Interviewer: The target is an ABC transporter domain-containing protein.

Target sequence: MIEISNLTKHLGKTRVISNLSFCAQRQECVGLLGESGAGKTTLLSLIAGTIKPTAGHISIQGFNTHTHSIQAKKVIGYQLQNGLDHHTMPVKNMLNFIAAIRGLSGMEKRSQVAQVAARLELLPVLDCPINVLSLGLKRRVAMAQALLHSPSLLLLDEPTEGLCPDQRLKFRALIQSLSEEMTIIIASRHYQDLADICTRALVIAGGRLVGDASLSDLQRSSRHFQAVTLAADAPLDLLALAVLPGVAGIEEDRHAPGKVTVLAMPGHSIFPSINALITHRGWNITSMNLEPGRLNDVVHHLSQEVTP

Starting minibinder: PSREELIEMLMRERHNAMTSINKEVFPEMFDENGELKEEHQEHIGRVFREFLSDYRAELRAKL

Predicted starting complex, target first:
Amino acid sequence: MIEISNLTKHLGKTRVISNLSFCAQRQECVGLLGESGAGKTTLLSLIAGTIKPTAGHISIQGFNTHTHSIQAKKVIGYQLQNGLDHHTMPVKNMLNFIAAIRGLSGMEKRSQVAQVAARLELLPVLDCPINVLSLGLKRRVAMAQALLHSPSLLLLDEPTEGLCPDQRLKFRALIQSLSEEMTIIIASRHYQDLADICTRALVIAGGRLVGDASLSDLQRSSRHFQAVTLAADAPLDLLALAVLPGVAGIEEDRHAPGKVTVLAMPGHSIFPSINALITHRGWNITSMNLEPGRLNDVVHHLSQEVTP
Amino acid sequence: PSREELIEMLMRERHNAMTSINKEVFPEMFDENGELKEEHQEHIGRVFREFLSDYRAELRAKL
């Protein structure tokens, strides 16, 4: 589906992308992870063909994005954050206008606008000005415009930024549905949003590809994988926790007093032992969570290995 | 709706359509300098004029 070879991009004197290579298959949902300034937006712009690479090659369905840009762009949907948020035009008018700009006309345009609007749950708000919509609905309009020409590759830049948990759940369901039909690349600093959506992650640091693994493998590499985080209204007996079978250590959170994270040795499940201890001692636990691994820490660690 | 209100609606729709032709909405259509690529200019101009013509006709039907 997509193939990138030895991609390099300078913006002025700064090398923003350095000798980056990867490929993605049809109908993959790939997370593009990295800290601010790592090159995520530049990489998406290069794939979309809005900027030219300094060196290297990008191919979308066999079409080089530089030499065969029209053919490559016909299959790419590209959603940028906040592109339409301030417009006072009704949703339906904007979608019809954008569809016409993308080359649709007549019954084909009407059908595609109706189908995309239905899929993105925009039918109730088609007559509403875009600027008065909730942030979640504004995000759906921004995605709808990227889908009007039926792309095979969808590029999303920070699509969950500013969404509440309920809106993020709806976004997750939408992406799962879309990934049955197209290849999706999602750039995000909110890595946990991607953990349930994407099966594979590309980690970018200093313009370089520093990781290409499943989301589960990245989570498993965290020292917090299978840790248990507890909160209580009274001090906990940390020694009692520390001596439980399979416990590797205990961390206290300096920003959340009364909150303790019990680390697991690799391959150990410590949740049952902790739960039994709580019950036996009669501790009043206000929250208890099994940790899936802290992707922020994993990405940060990988980022430090690249930058001197 | 008054005639004055319909004129204001037309002017507002014109402004919204004009400002939606930007690199945030159509990043593939603009060059590195932020200028609309020459290969797209005639098509975009035609669609813009047709869209406004259709909207004007829609408003006149409400008079």

All structures and binding changes here are computed predictions, not laboratory measurements.

What does M9->I do in the binder's first helix?

Designer: It comes out far behind the starting design in the prediction. M9 has no steady contact with the target, and the mutant cannot be placed with confidence. Branched isoleucine may suit the helix less well, but the contacts don't explain the drop.

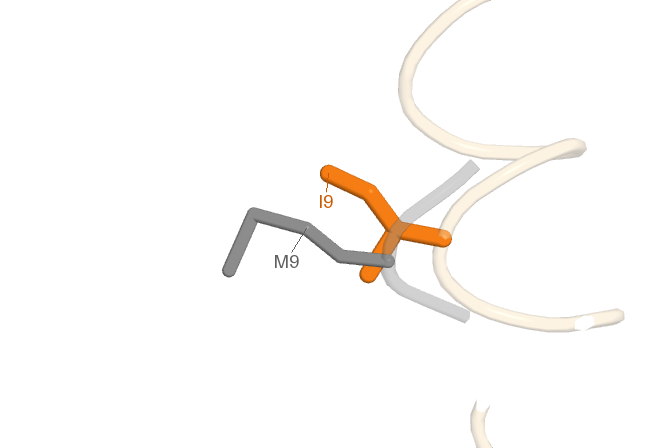
M9->I laid onto the earlier pose, old side chain gray and new orange, with no target residue (blue in other close-ups) near enough to draw. Each close-up shows one of several predicted models, with close polar atoms joined by dashes; the text counts only contacts that most of the models share.

Interviewer: And E13->Q/V47->I, one in each helix?

Designer: This pair falls behind the start. Glutamine keeps E13's contact with target M89 but loses its hydrogen bond to N93. Isoleucine, like V47, rests against target F97, A100 and I101. Either the missing bond or the extra bulk could be responsible.

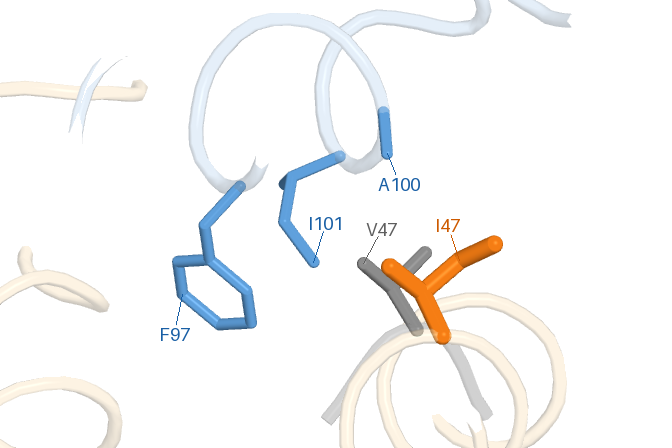
V47->I with target F97, A100 and I101.

Interviewer: What about E28->D, in the loop between the helices?

Designer: The prediction puts it behind. Both acids touch target K73, but binder N16 loses its packing against target T88 and its hydrogen bond to that residue's backbone. The shorter side chain may subtly change how the binder sits.

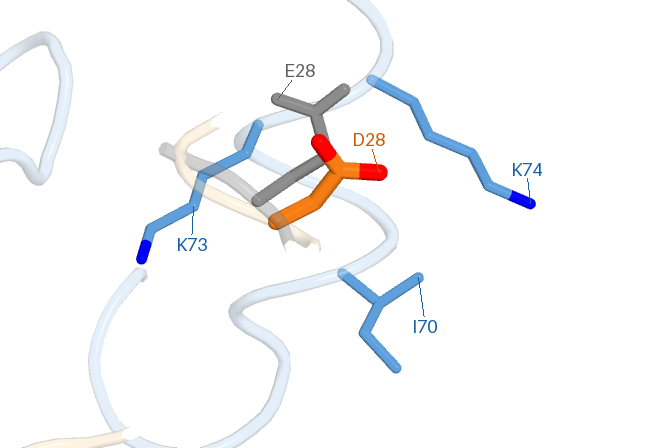
E28->D with target I70, K73 and K74, the old binder laid onto the new pose.

Interviewer: How does P27->Q fare, next door?

Designer: It lands far behind. P27 lies against target T50, whereas the glutamine mutant has no reliable placement. Proline restricts the backbone, so it may hold the loop in a shape that fits the target.

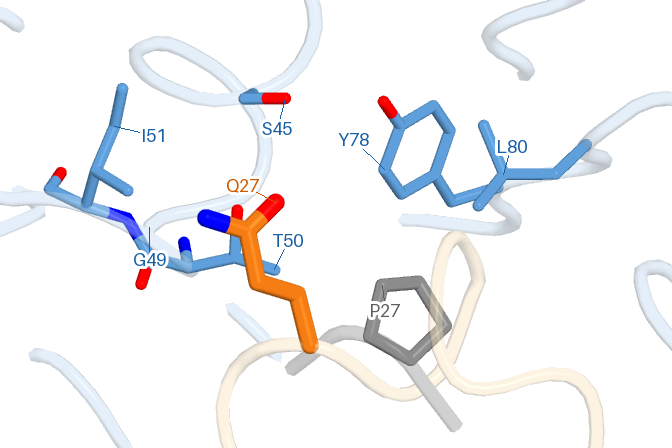
P27->Q laid onto the earlier pose, near target G49, T50 and L80.

Interviewer: What happens with S20->Y in the first helix?

Designer: It comes out behind the start. Serine touches only target M94, while tyrosine also reaches L84, H87 and I98. However, binder N16 loses its packing on target T88 and M89 and its bond to the T88 backbone. The large ring may make room at its neighbour's expense.

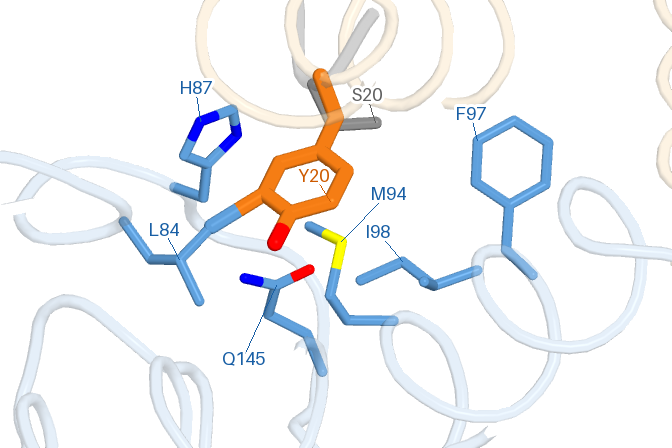
S20->Y with target L84, H87, M94 and I98.

Interviewer: And N16->S/S20->L, a helical turn apart?

Designer: This mutant comes out far ahead and becomes the running best, so both substitutions carry forward. Leucine extends position 20's reach from target M94 to H87, M89 and F97. Serine at 16 keeps target M89 but gives up asparagine's packing on H87 and T88 and its hydrogen bonds to T88. Binder T19 loses its bond to target H87, and binder K37 no longer sits near the like-charged target K73. Leucine plausibly suits this largely hydrophobic patch, though neither substitution can take the credit alone.

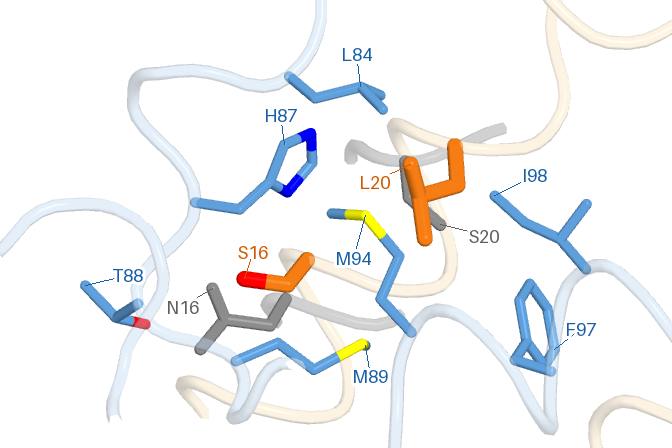
N16->S/S20->L with target H87, T88, M89, M94 and F97.

Interviewer: From there, what does S16->N/V47->I do?

Designer: It drops far behind the running best. Asparagine still touches target M89 and regains a hydrogen bond to T88. Isoleucine keeps valine's partners, but binder H43 loses its bond to the backbone of target A100. Both mutants containing I47 fall behind, which hints at crowding, although asparagine could also be at fault.

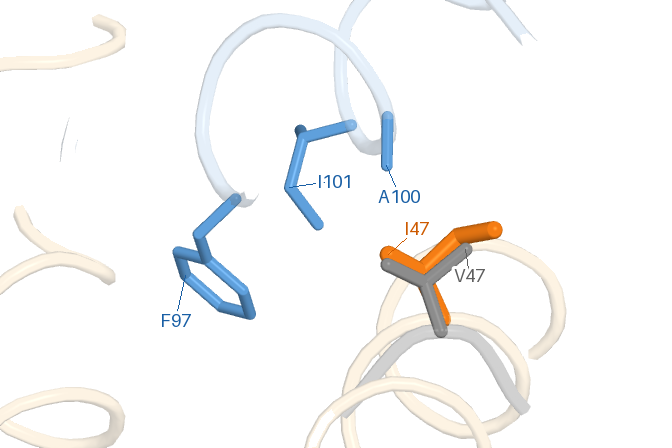
V47->I beside target F97, A100 and I101.

Interviewer: How about R12->K/F26->Y?

Designer: The pair ends up far behind, with no dependable complex predicted. R12, in the first helix, only grazes target T88, while loop residue F26 nestles against target I98, I101 and R102. Tyrosine's hydroxyl may be unwelcome there, but its effect cannot be separated from the lysine's.

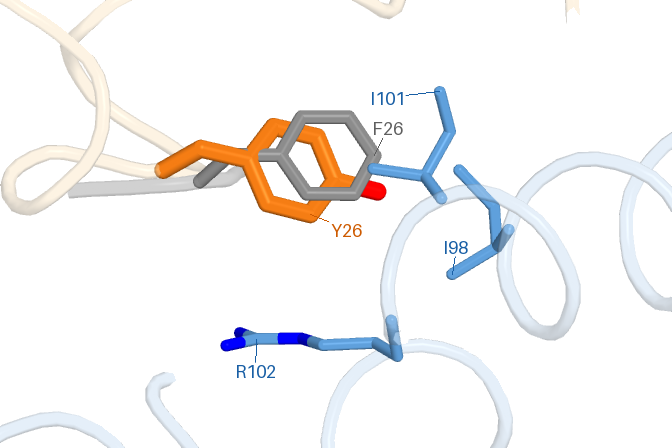
F26->Y with target I98, I101 and R102.

Interviewer: What does E28->D do on this running best?

Designer: It comes out about level and is not kept. Either acid touches target K73. Binder K23 gains contact with target T50, while binder K37 again approaches the positive K73. The same substitution sets the starting design back, so its effect seems to depend on context.

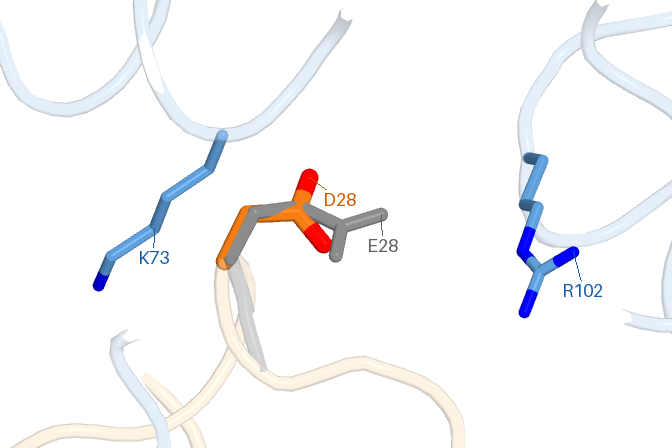
E28->D with target K73 and R102.

Interviewer: And F26->M/F51->L?

Designer: That mutant trails far behind and cannot be confidently positioned. In the running best, F26 meets target I98, I101 and R102, and F51 in the second helix lies by the patch around target F97. Both replacements stay hydrophobic, which suggests that ring shape or size matters at one or both sites.

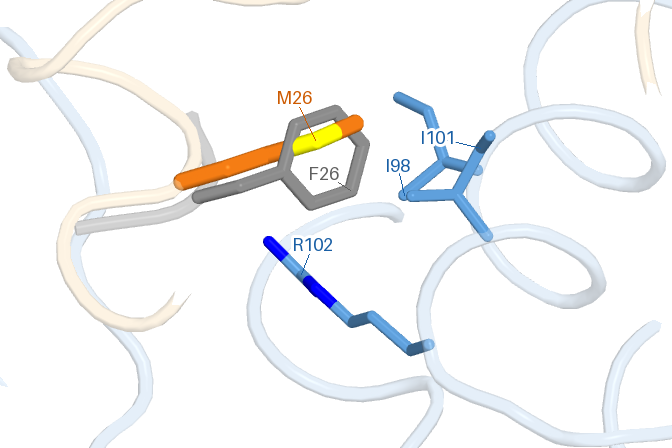
F26->M laid onto the earlier pose, with target I98, I101 and R102.

Interviewer: What comes of H43->R in the second helix?

Designer: The prediction is essentially unchanged, and histidine stays. H43 hydrogen-bonds to the backbone of target A100 and I101. Arginine keeps only the I101 bond, and binder V47 loses contact with target F97. Another hydrogen-bond donor appears to be acceptable here.

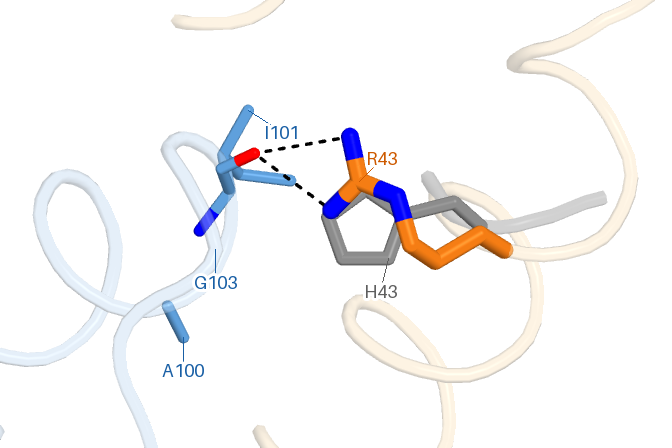
H43->R with target A100, I101 and G103.

Interviewer: And A17->E in the first helix?

Designer: It comes out ahead and joins S16 and L20 in the running best. Alanine touches target F97. Glutamate instead lies along target H87, T88 and M89, hydrogen-bonding to the T88 side chain and the backbone of T88 and M89. The binder shifts, bringing its R14, M18 and I21 against target M89, F97 and H87, respectively. Binder E13 and S16 leave M89, and E13 loses its bond to target N93. The carboxylate probably anchors this arrangement by satisfying polar groups on the target loop.

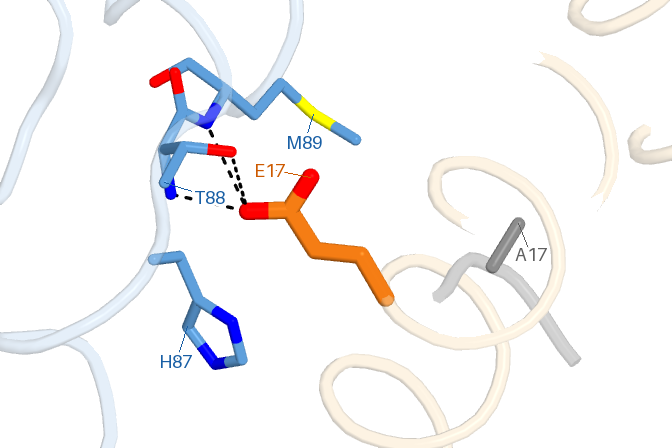
A17->E with target H87, T88 and M89, the old binder laid onto the new pose.

Interviewer: What about R14->F, in the same helix?

Designer: It falls far behind. Arginine leans on target M89, but phenylalanine finds no steady partner. The binder shifts again: E17 loses contact with target H87 and its bonds to T88, moving against F97, while binder E13 regains target N93. This resembles the earlier arrangement, so R14 may help hold the newer one.

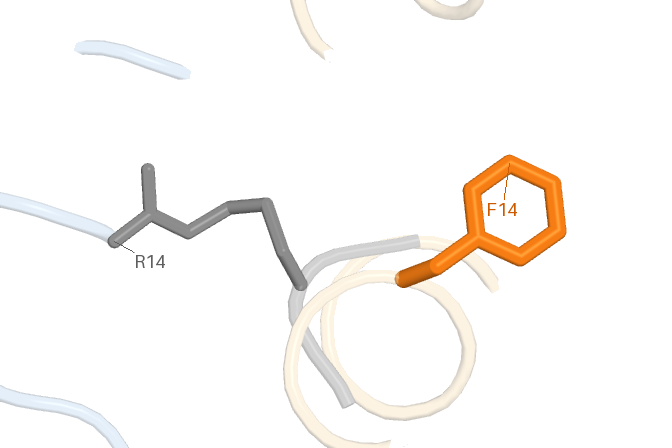
R14->F, the old binder laid onto the new pose, with no target residue near enough to draw.

Interviewer: How does M18->R do, a turn further along?

Designer: The prediction leaves it far behind, without a trustworthy placement. M18 rests on target F97, and burying a charge against that hydrophobic surface is probably costly.

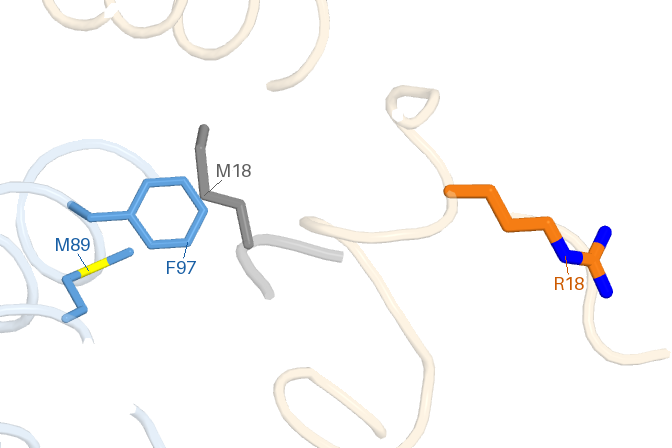
M18->R laid onto the earlier pose, with target M89 and F97.

Interviewer: And M18->Y?

Designer: It runs about even, so methionine remains. Tyrosine keeps target F97 and adds M89, while binder E17 loses its packing on target H87 and T88 and its bond to the M89 backbone. Gains and losses may cancel. The site seems to accept a ring more readily than a positive charge.

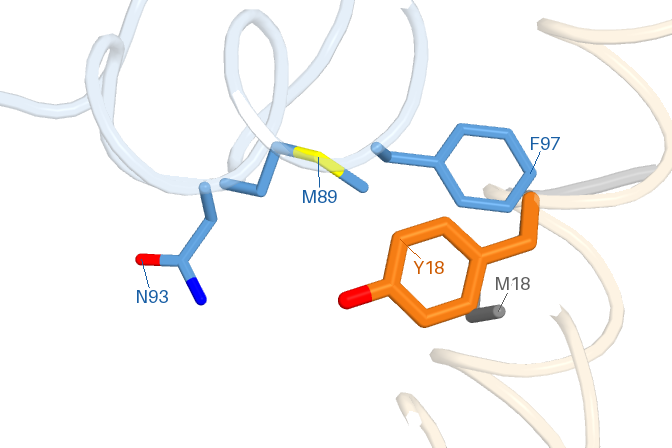
M18->Y with target M89, N93 and F97.

Interviewer: What does I21->T/E28->Q do?

Designer: It comes out roughly level and is not carried forward. In the first helix, threonine keeps isoleucine's contacts with target M94, F97 and I98 but loses H87 and M89. Binder L20 picks up H87, perhaps compensating. In the loop, glutamine still touches target T50 and K73 without glutamate's salt bridge to K73, so that bridge looks dispensable in this pairing.

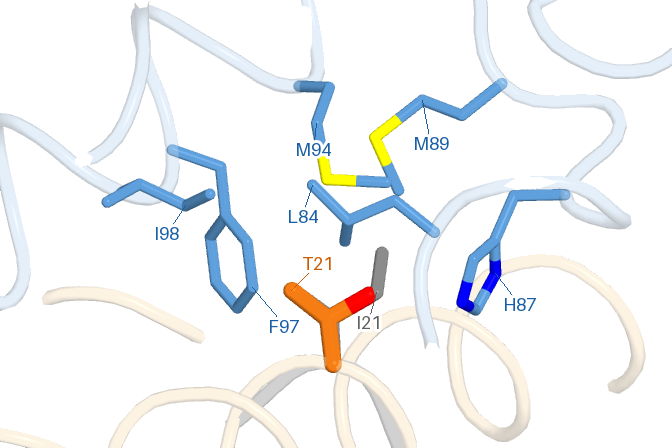
I21->T with target H87, M89, M94, F97 and I98.

Interviewer: And I21->F/E28->K?

Designer: This one comes out far behind, and its position on the target is uncertain. Phenylalanine may be too large for the space I21 fills, and lysine would replace the salt bridge with a positive charge facing target K73. Either could account for the result.

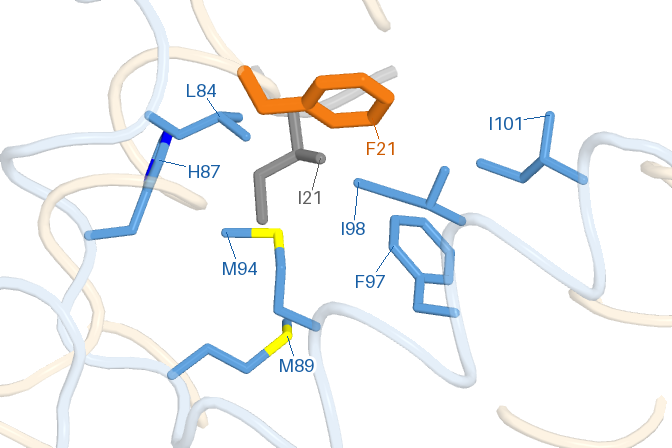
I21->F laid onto the earlier pose, with target H87, M89, M94, F97 and I98.

Interviewer: Which design is the best overall?

Designer: The one carrying N16->S/A17->E/S20->L. It comes out far ahead of the start, with a confidently predicted interface.

Final sequence: PSREELIEMLMRERHSEMTLINKEVFPEMFDENGELKEEHQEHIGRVFREFLSDYRAELRAKL

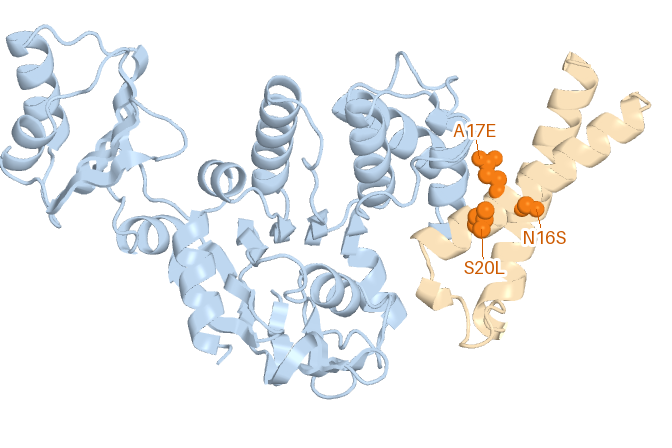
The final complex, target pale blue and binder pale orange, with side chains that differ from the start as orange spheres.

Interviewer: What does this target want from a binder?

Designer: The predictions favor hydrophobic cover over the target helix bearing M94, F97, I98, A100 and I101. Binder M18, I21, F26, M29, I44, V47, F48 and F51 supply it. Fit seems to matter more than bulk: leucine at 20 together with serine at 16, methionine or tyrosine at 18, and a modest branched side chain at 21.

Around that core, they favor glutamate at binder position 17 to hydrogen-bond with target T88 and M89, with arginine at 14 alongside. They also favor a donor at 43 for the target's I101 backbone, proline at 27 against target T50, and an acidic or neutral polar residue at 28 near target K73.

They disfavor binder R18, F14, Y20 and Q27, and also I9, although position 9 makes no steady contact. Isoleucine at 47, phenylalanine at 21, lysine at 28 and replacements for F26 or F51 deserve caution too, but each falls behind only in the company of another substitution.